User: How can an antibody grip a site where acidic side chains lie among aromatic and aliphatic ones, given the cost of burying charge? The target is a bacterial YchJ family protein.

Target sequence: MTNHCYCGNNGSFAQCCEPLIRTAKKPLTPEQLMRSRYSAYSTGNAQYLLDTLAPEKRQLDEKAKIQQTIDSTKWIGLKIVSTEFDDSKPNQGSVEFVAFYQENGIQQLHECSRFIKQDSHWFYLDGEHLPPIKIGRNDRCFCNSGKKYKKCHGN

Starting Fv: VH: QVQLVQSGAEVKKPGSSVKVSCKASGGTYKNIIDSWVRQAPGQGLEYLGYIFLTYDITRYNQKFKGRVTITADKSTSTAYMELSSLRSEDTAVYYCAREVGESLTQPSRYYWGQGTMVTVSS VL: DVVMTQSPLSLPVTLGQPASISCRSSQSVVTFALNTYLYWFQQRPGQSPRRLIYKVSNRDSGVPDRFSGSGSGTDFTLKISRVEAEDVGVYYCMQTLHSPYTFGQGTKLEIK

This is the structural model for those sequences.
Amino acid sequence: MTNHCYCGNNGSFAQCCEPLIRTAKKPLTPEQLMRSRYSAYSTGNAQYLLDTLAPEKRQLDEKAKIQQTIDSTKWIGLKIVSTEFDDSKPNQGSVEFVAFYQENGIQQLHECSRFIKQDSHWFYLDGEHLPPIKIGRNDRCFCNSGKKYKKCHGN
Amino acid sequence: QVQLVQSGAEVKKPGSSVKVSCKASGGTYKNIIDSWVRQAPGQGLEYLGYIFLTYDITRYNQKFKGRVTITADKSTSTAYMELSSLRSEDTAVYYCAREVGESLTQPSRYYWGQGTMVTVSS
Amino acid sequence: DVVMTQSPLSLPVTLGQPASISCRSSQSVVTFALNTYLYWFQQRPGQSPRRLIYKVSNRDSGVPDRFSGSGSGTDFTLKISRVEAEDVGVYYCMQTLHSPYTFGQGTKLEIK
Repeated sequence: MTNHCYCGNNGSFAQCCEPLIRTAKKPLTPEQLMRSRYSAYSTGNAQYLLDTLAPEKRQLDEKAKIQQTIDSTKWIGLKIVSTEFDDSKPNQGSVEFVAFYQENGIQQLHECSRFIKQDSHWFYLDGEHLPPIKIGRNDRCFCNSGKKYKKCHGN
Repeated sequence: QVQLVQSGAEVKKPGSSVKVSCKASGGTYKNIIDSWVRQAPGQGLEYLGYIFLTYDITRYNQKFKGRVTITADKSTSTAYMELSSLRSEDTAVYYCAREVGESLTQPSRYYWGQGTMVTVSS
Repeated sequence: DVVMTQSPLSLPVTLGQPASISCRSSQSVVTFALNTYLYWFQQRPGQSPRRLIYKVSNRDSGVPDRFSGSGSGTDFTLKISRVEAEDVGVYYCMQTLHSPYTFGQGTKLEIK
């Protein structure tokens, strides 16, 4: 079996997020964009993260700030909790996720992120931080090892 | 639009417990975090803990060593904070606060209760 | 715990002049997707606190545009471009990334 993508989807990175990050292929949904941005953090592609951030949110030193986050953080898994789309606002969507990272033990970044579509391209707009969630001991581990949480990172 | 109404002022003896209520009125929203914050006379704000209603998860400031218990009753839209083994240093105004997560139509919102004075004196 | 250090602790300001309040965190409060989980609150005399700014620079609804927030990493600033009488009160920064959430000590703004 080829490895899962960094974002947790079935199929390799080359079959999932890499085309979105490294070619002209564009994410078609907020979830696809969110997963590709996570994979870009995991593989160190600061330019993709800048290019997919809403233009009005970019500051002069934004790429350097992104690179600092890449360099200082070890991402170890992603869980998509939910996605929301309102047909009355077809250029907006949200994704609730938990990104897992290593910093003096396992930490969670739980966020509900907003996305906006401009000129047929989805961009990350902003997000709201949420408290950590419980992970069931018998749930599949977030690292895609195929093991239960209790037999993997929940020890 | 959310309003948070807290229970009335209390005078307590050292060693006893106090339970402050916080009743919310308004619509139902996703990703509700109810926080408790206190302020001793003439002092700054101090965070006690929260309950994350969406997942029924509580977290506490370890400074209080399990003296704080935060609960909620969803049927009455009321959150509670109980502080046990009271000391004179616990004399403060206790606030509830609610952060309501953003939706596709509304930004994040933050509401405060009016505060509940708890006086601990021998 | 993440220590939030405000400066100054007392800030007398002439009406109509600018004011600036600094907040420094002992750890970074910036994470994934460039969100920075730093809030500013205002507490007017005798009142409950009110959130002014979330995520460094976003004003809450109803907050006048004379209030602005900025900063990155560990260093953050709240600015009031022209202080009005209604701005008297105590201002607090708060981080909401690391448990427990923590406030700065507060900055008391007064009209001199």

Model: It needs to cover nonpolar surface while giving buried polar groups partners. All structures and binding effects here are computed, and would take experiments to confirm. H: and L: mark the binder's heavy and light chains, target residues have no prefix, and numbering is sequential along each chain. Each mutant is built on and compared with the incumbent, the best design so far.

User: What does H:p.Asn31His do in CDR-H1?

Model: It brings a large predicted gain and becomes the incumbent. Asparagine rests against Leu130; histidine keeps that contact, reaches Cys112 and hydrogen-bonds to Glu96. Giving that strand carboxylate a partner may account for the benefit.

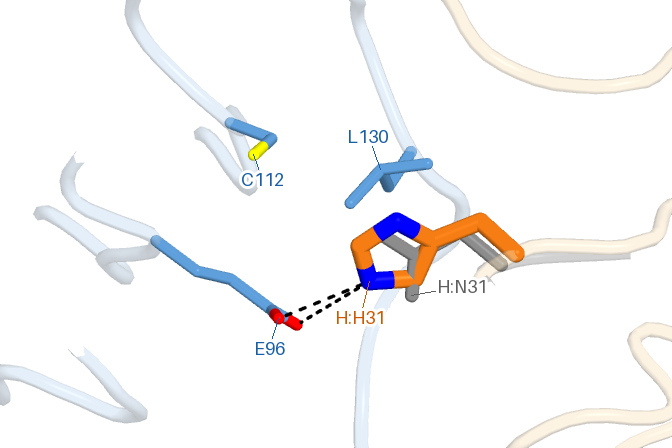
H:p.Asn31His is shown with the old side chain gray, the new one orange, and target residues Glu96, Cys112 and Leu130 blue. Each close-up shows one of several predicted models, with close polar atoms joined by dashes; the description keeps to bonds found in a majority of the models.

User: And H:p.Ile57Arg in CDR-H2?

Model: It is expected to hurt badly and is dropped. Arginine retains isoleucine's contact with Ile133, touches Lys134 and bonds to the backbone of Pro132 and Ile133. However, losses elsewhere include the H:Glu102 salt bridge to Arg114 and the H:Lys30 bond to Ser82, suggesting that the long cation shifts the interface.

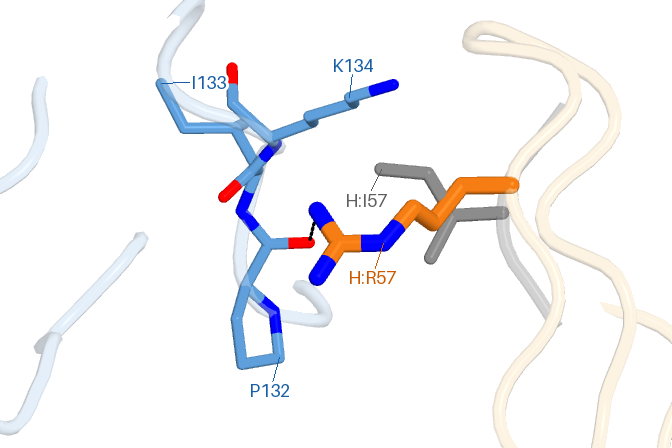
H:p.Ile57Arg appears beside Pro132, Ile133 and Lys134.

User: What about H:p.Glu99Asn with L:p.Phe32Pro?

Model: This mutant is predicted to bind more tightly, so both mutations carry forward. In CDR-H3, asparagine removes a negative charge near Glu128. In CDR-L1, proline gives up phenylalanine's contacts with Met34, Tyr41, Phe97 and Leu109, lying against Thr73, Trp75 and Tyr101. Relieved repulsion could outweigh the lost packing, but neither mutation is assessed alone.

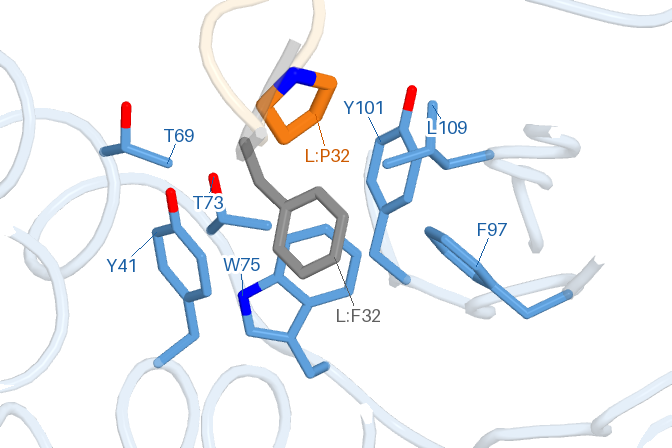
L:p.Phe32Pro is drawn with target residues including Tyr41, Thr73, Trp75 and Tyr101.

User: How does H:p.Tyr50Met fare?

Model: Predicted binding is about the same, and tyrosine stays. Either CDR-H2 side chain lies against Pro131, so this contact seems not to require a ring.

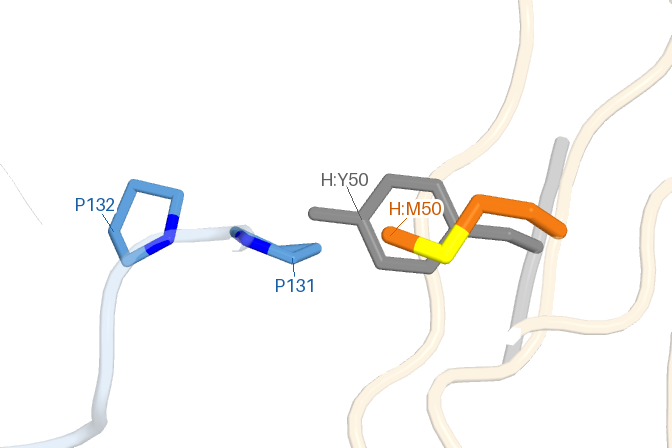
H:p.Tyr50Met is shown near Pro131 and Pro132.

User: And H:p.Tyr55Leu, in the same loop?

Model: That is a predicted loss, so the incumbent stands. Tyrosine hydrogen-bonds to Glu96 and leans on His110. Leucine, shorter and without a hydroxyl, only grazes His110 and Ile133, which probably explains the cost.

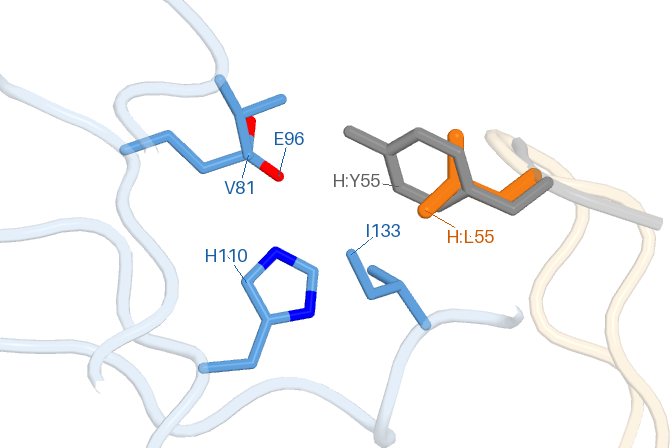
H:p.Tyr55Leu appears with Val81, Glu96, His110 and Ile133.

User: What happens with the reversion H:p.His31Asn?

Model: It is predicted to be harmless, though histidine is retained. Asparagine loses the packing against Glu96 and Cys112 but still meets Leu130 and, unlike in the starting design, hydrogen-bonds to Glu96. That bond may matter more than which residue supplies it.

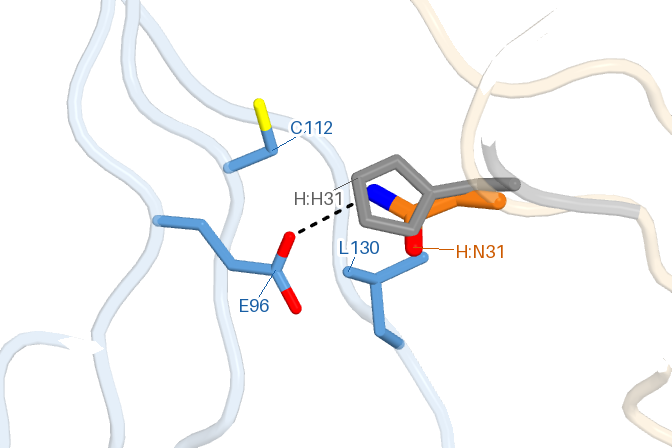
H:p.His31Asn is drawn beside Glu96, Cys112 and Leu130.

User: What about L:p.Ala33Phe in CDR-L1?

Model: It is predicted to boost binding and joins the incumbent. Alanine scarcely reaches Tyr41 and Leu109, whereas phenylalanine nestles among Met34, Tyr41, Trp75, Phe97 and Leu109. The ring plausibly pays off by covering the hydrophobic patch that L:Phe32 occupies in the starting design.

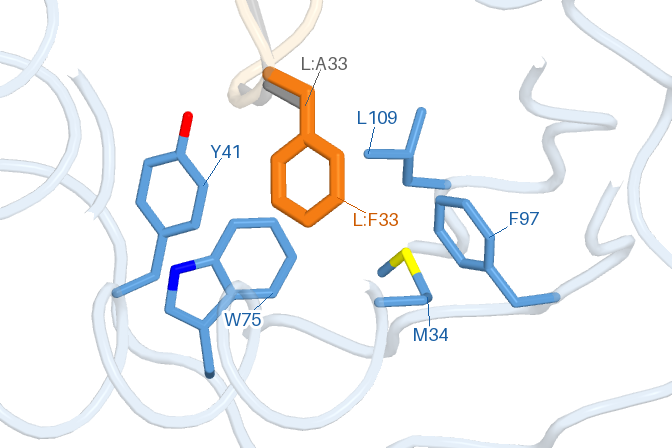
L:p.Ala33Phe is shown among Met34, Tyr41, Trp75, Phe97 and Leu109.

User: And H:p.Arg59Tyr?

Model: No real change is expected, and arginine remains. It only brushes Pro132, and tyrosine finds no lasting contact, so this CDR-H2 position looks peripheral.

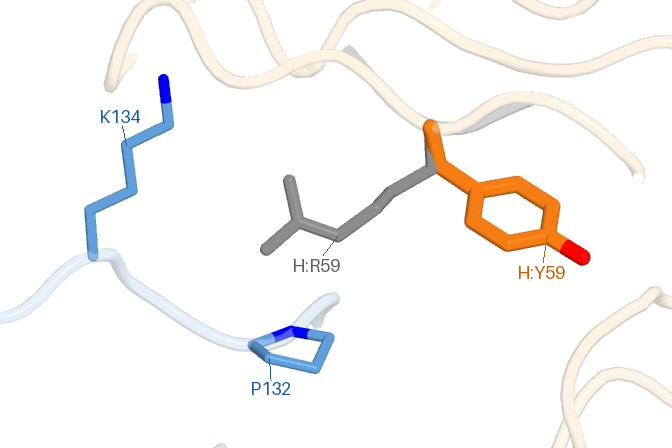
H:p.Arg59Tyr appears with Pro132 and Lys134.

User: What does L:p.Leu34Thr do?

Model: It is predicted to diminish binding and is set aside. Leucine in CDR-L1 rests on the helical residues Lys65 and Ile66. Threonine merely skims them and their neighbours, apparently too short to cover that surface.

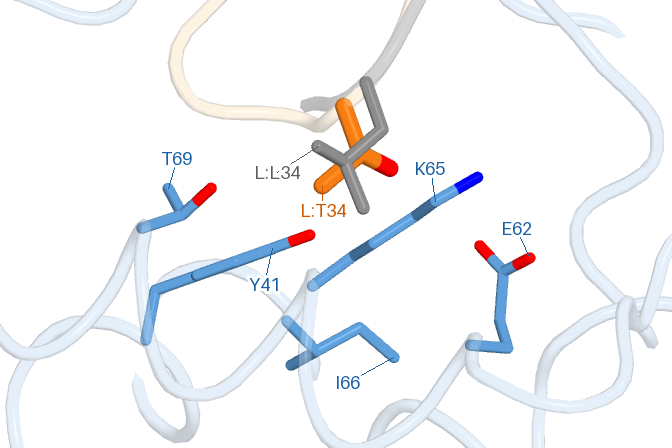
L:p.Leu34Thr is drawn with Tyr41, Glu62, Lys65, Ile66 and Thr69.

User: How about H:p.Ile57Leu?

Model: The prediction is essentially neutral, so isoleucine stays. Leucine holds on to Ile133 while losing Lys134. Taken with the arginine mutant, this suggests that aliphatic character matters more here than exact branching.

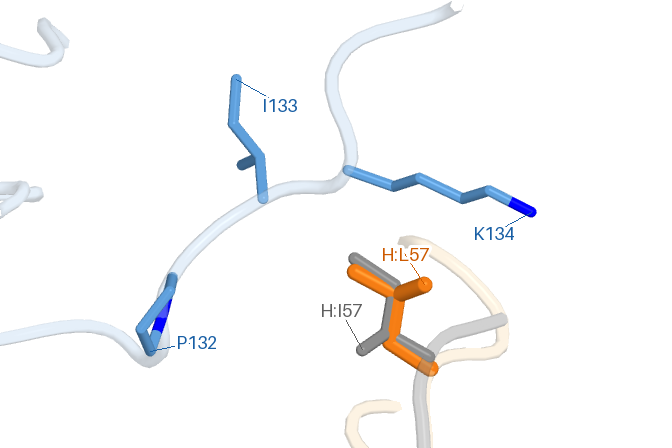
H:p.Ile57Leu is shown beside Pro132, Ile133 and Lys134.

User: And H:p.Phe52Trp together with H:p.Leu104Ser?

Model: The pair is predicted to be harmful, and neither is kept. Tryptophan in CDR-H2 meets His110, Leu130 and Pro131 just as phenylalanine does, but H:Tyr55 loses His110 and H:Ile57 loses Ile133. In CDR-H3, leucine touches Glu84, Phe85, Gln92 and Gly93 and bonds through its backbone to Lys89; serine retains only Gly93. Crowding by the larger ring or thinner packing at serine could be responsible.

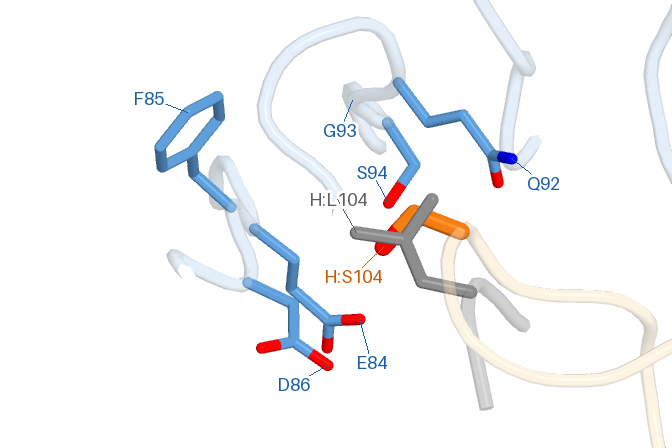
H:p.Leu104Ser appears with target residues including Glu84, Phe85, Gln92 and Gly93.

User: What about L:p.Phe33Tyr with L:p.Asn35Asp?

Model: This mutant is predicted to bind far more weakly, leaving the incumbent in place. Tyrosine stays on the hydrophobic patch but loses Met34. Asparagine hydrogen-bonds to Glu111 and Tyr124, whereas aspartate keeps the Tyr124 bond and sets a negative charge beside Glu111. Repulsion is a likely cause, though tyrosine's added hydroxyl may contribute.

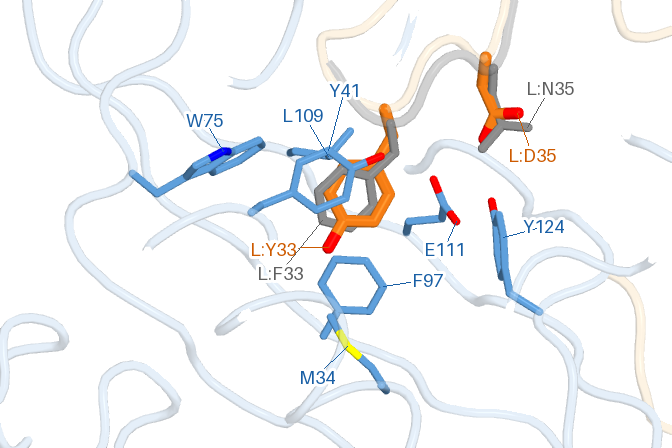
L:p.Phe33Tyr and L:p.Asn35Asp are drawn with target residues including Met34, Trp75, Glu111 and Tyr124.

User: And H:p.Lys30Leu with L:p.Leu97Ser?

Model: Together they are expected to make little difference, and neither is adopted. Leucine in CDR-H1 forfeits lysine's hydrogen bond to Ser82, while in CDR-L3 both old and new residues hardly reach His129. That exposed-type polar bond may simply be worth little.

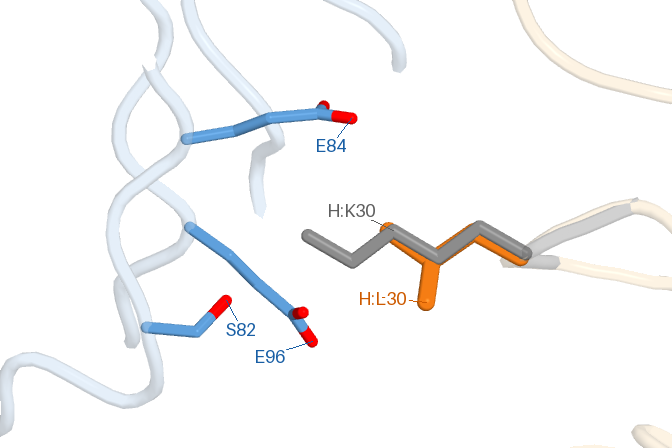
H:p.Lys30Leu is shown near Ser82, Glu84 and Glu96.

User: How does H:p.Leu104Val fare?

Model: It is expected to help and is carried forward. Valine preserves leucine's contacts and adds packing and a backbone hydrogen bond with Ser94, while H:Ser103 and H:Thr105 gain bonds to Glu84. A compact branched side chain may let CDR-H3 settle closer while supplying nonpolar bulk that serine lacks.

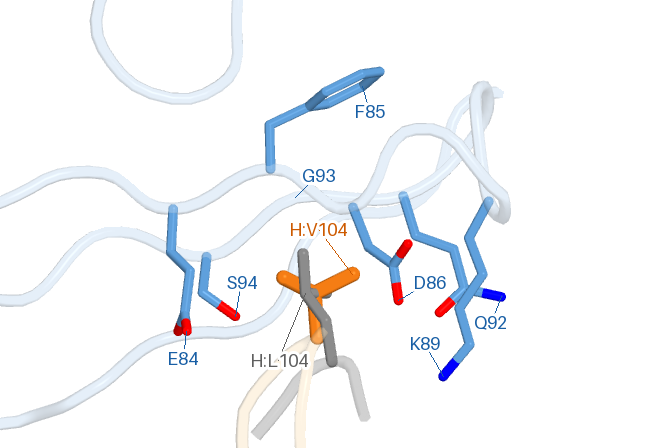
H:p.Leu104Val appears with target residues including Glu84, Phe85, Lys89 and Ser94.

User: What about H:p.Ser108Gly with L:p.Asn35Arg?

Model: The result is a predicted loss, and both are discarded. Glycine removes only a glancing CDR-H3 contact with Glu128, though it may loosen the loop. Arginine lies against Tyr124 without asparagine's bonds to Glu111, Tyr124 and the Gly127 backbone. Losing that network seems the likelier cause, but the mutations are not separated.

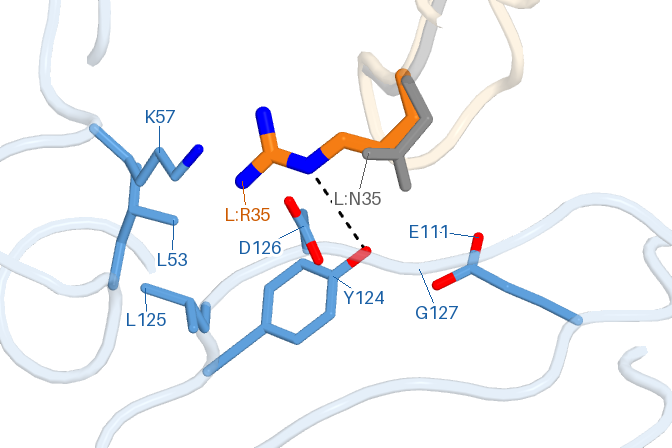
L:p.Asn35Arg is drawn with target residues including Glu111, Tyr124, Asp126 and Gly127.

User: Which design comes out best, and what does this target want?

Model: The best carries H:p.Asn31His, H:p.Glu99Asn, H:p.Leu104Val, L:p.Phe32Pro and L:p.Ala33Phe. It is predicted to bind far more tightly than the start, with a confidently modelled interface.

Final Fv: VH: QVQLVQSGAEVKKPGSSVKVSCKASGGTYKHIIDSWVRQAPGQGLEYLGYIFLTYDITRYNQKFKGRVTITADKSTSTAYMELSSLRSEDTAVYYCARNVGESVTQPSRYYWGQGTMVTVSS VL: DVVMTQSPLSLPVTLGQPASISCRSSQSVVTPFLNTYLYWFQQRPGQSPRRLIYKVSNRDSGVPDRFSGSGSGTDFTLKISRVEAEDVGVYYCMQTLHSPYTFGQGTKLEIK

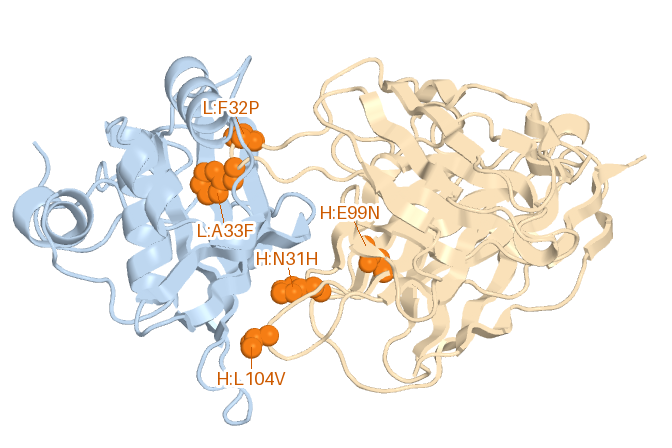
The whole final complex shows the target in pale blue, the binder in pale orange, and side chains that differ from the start as orange spheres.

The predictions favor fitted nonpolar side chains: L:Phe33 on the patch around Trp75, L:Leu34 against Ile66, compact H:Val104 near Phe85, and an aliphatic residue like H:Ile57 on Ile133. They also favor neutral hydrogen-bond donors facing the acids, with H:Tyr55 and H:His31 (or asparagine, when it makes the bond) at Glu96, and L:Asn35 at Glu111.

They argue against arginine in place of H:Ile57, and against shortening H:Tyr55 or L:Leu34. Less certainly, since the evidence comes from paired mutations, they disfavor carboxylates beside Glu111 or Glu128, serine in place of H:Val104, and trading the bonds of L:Asn35 for a bulky positive charge.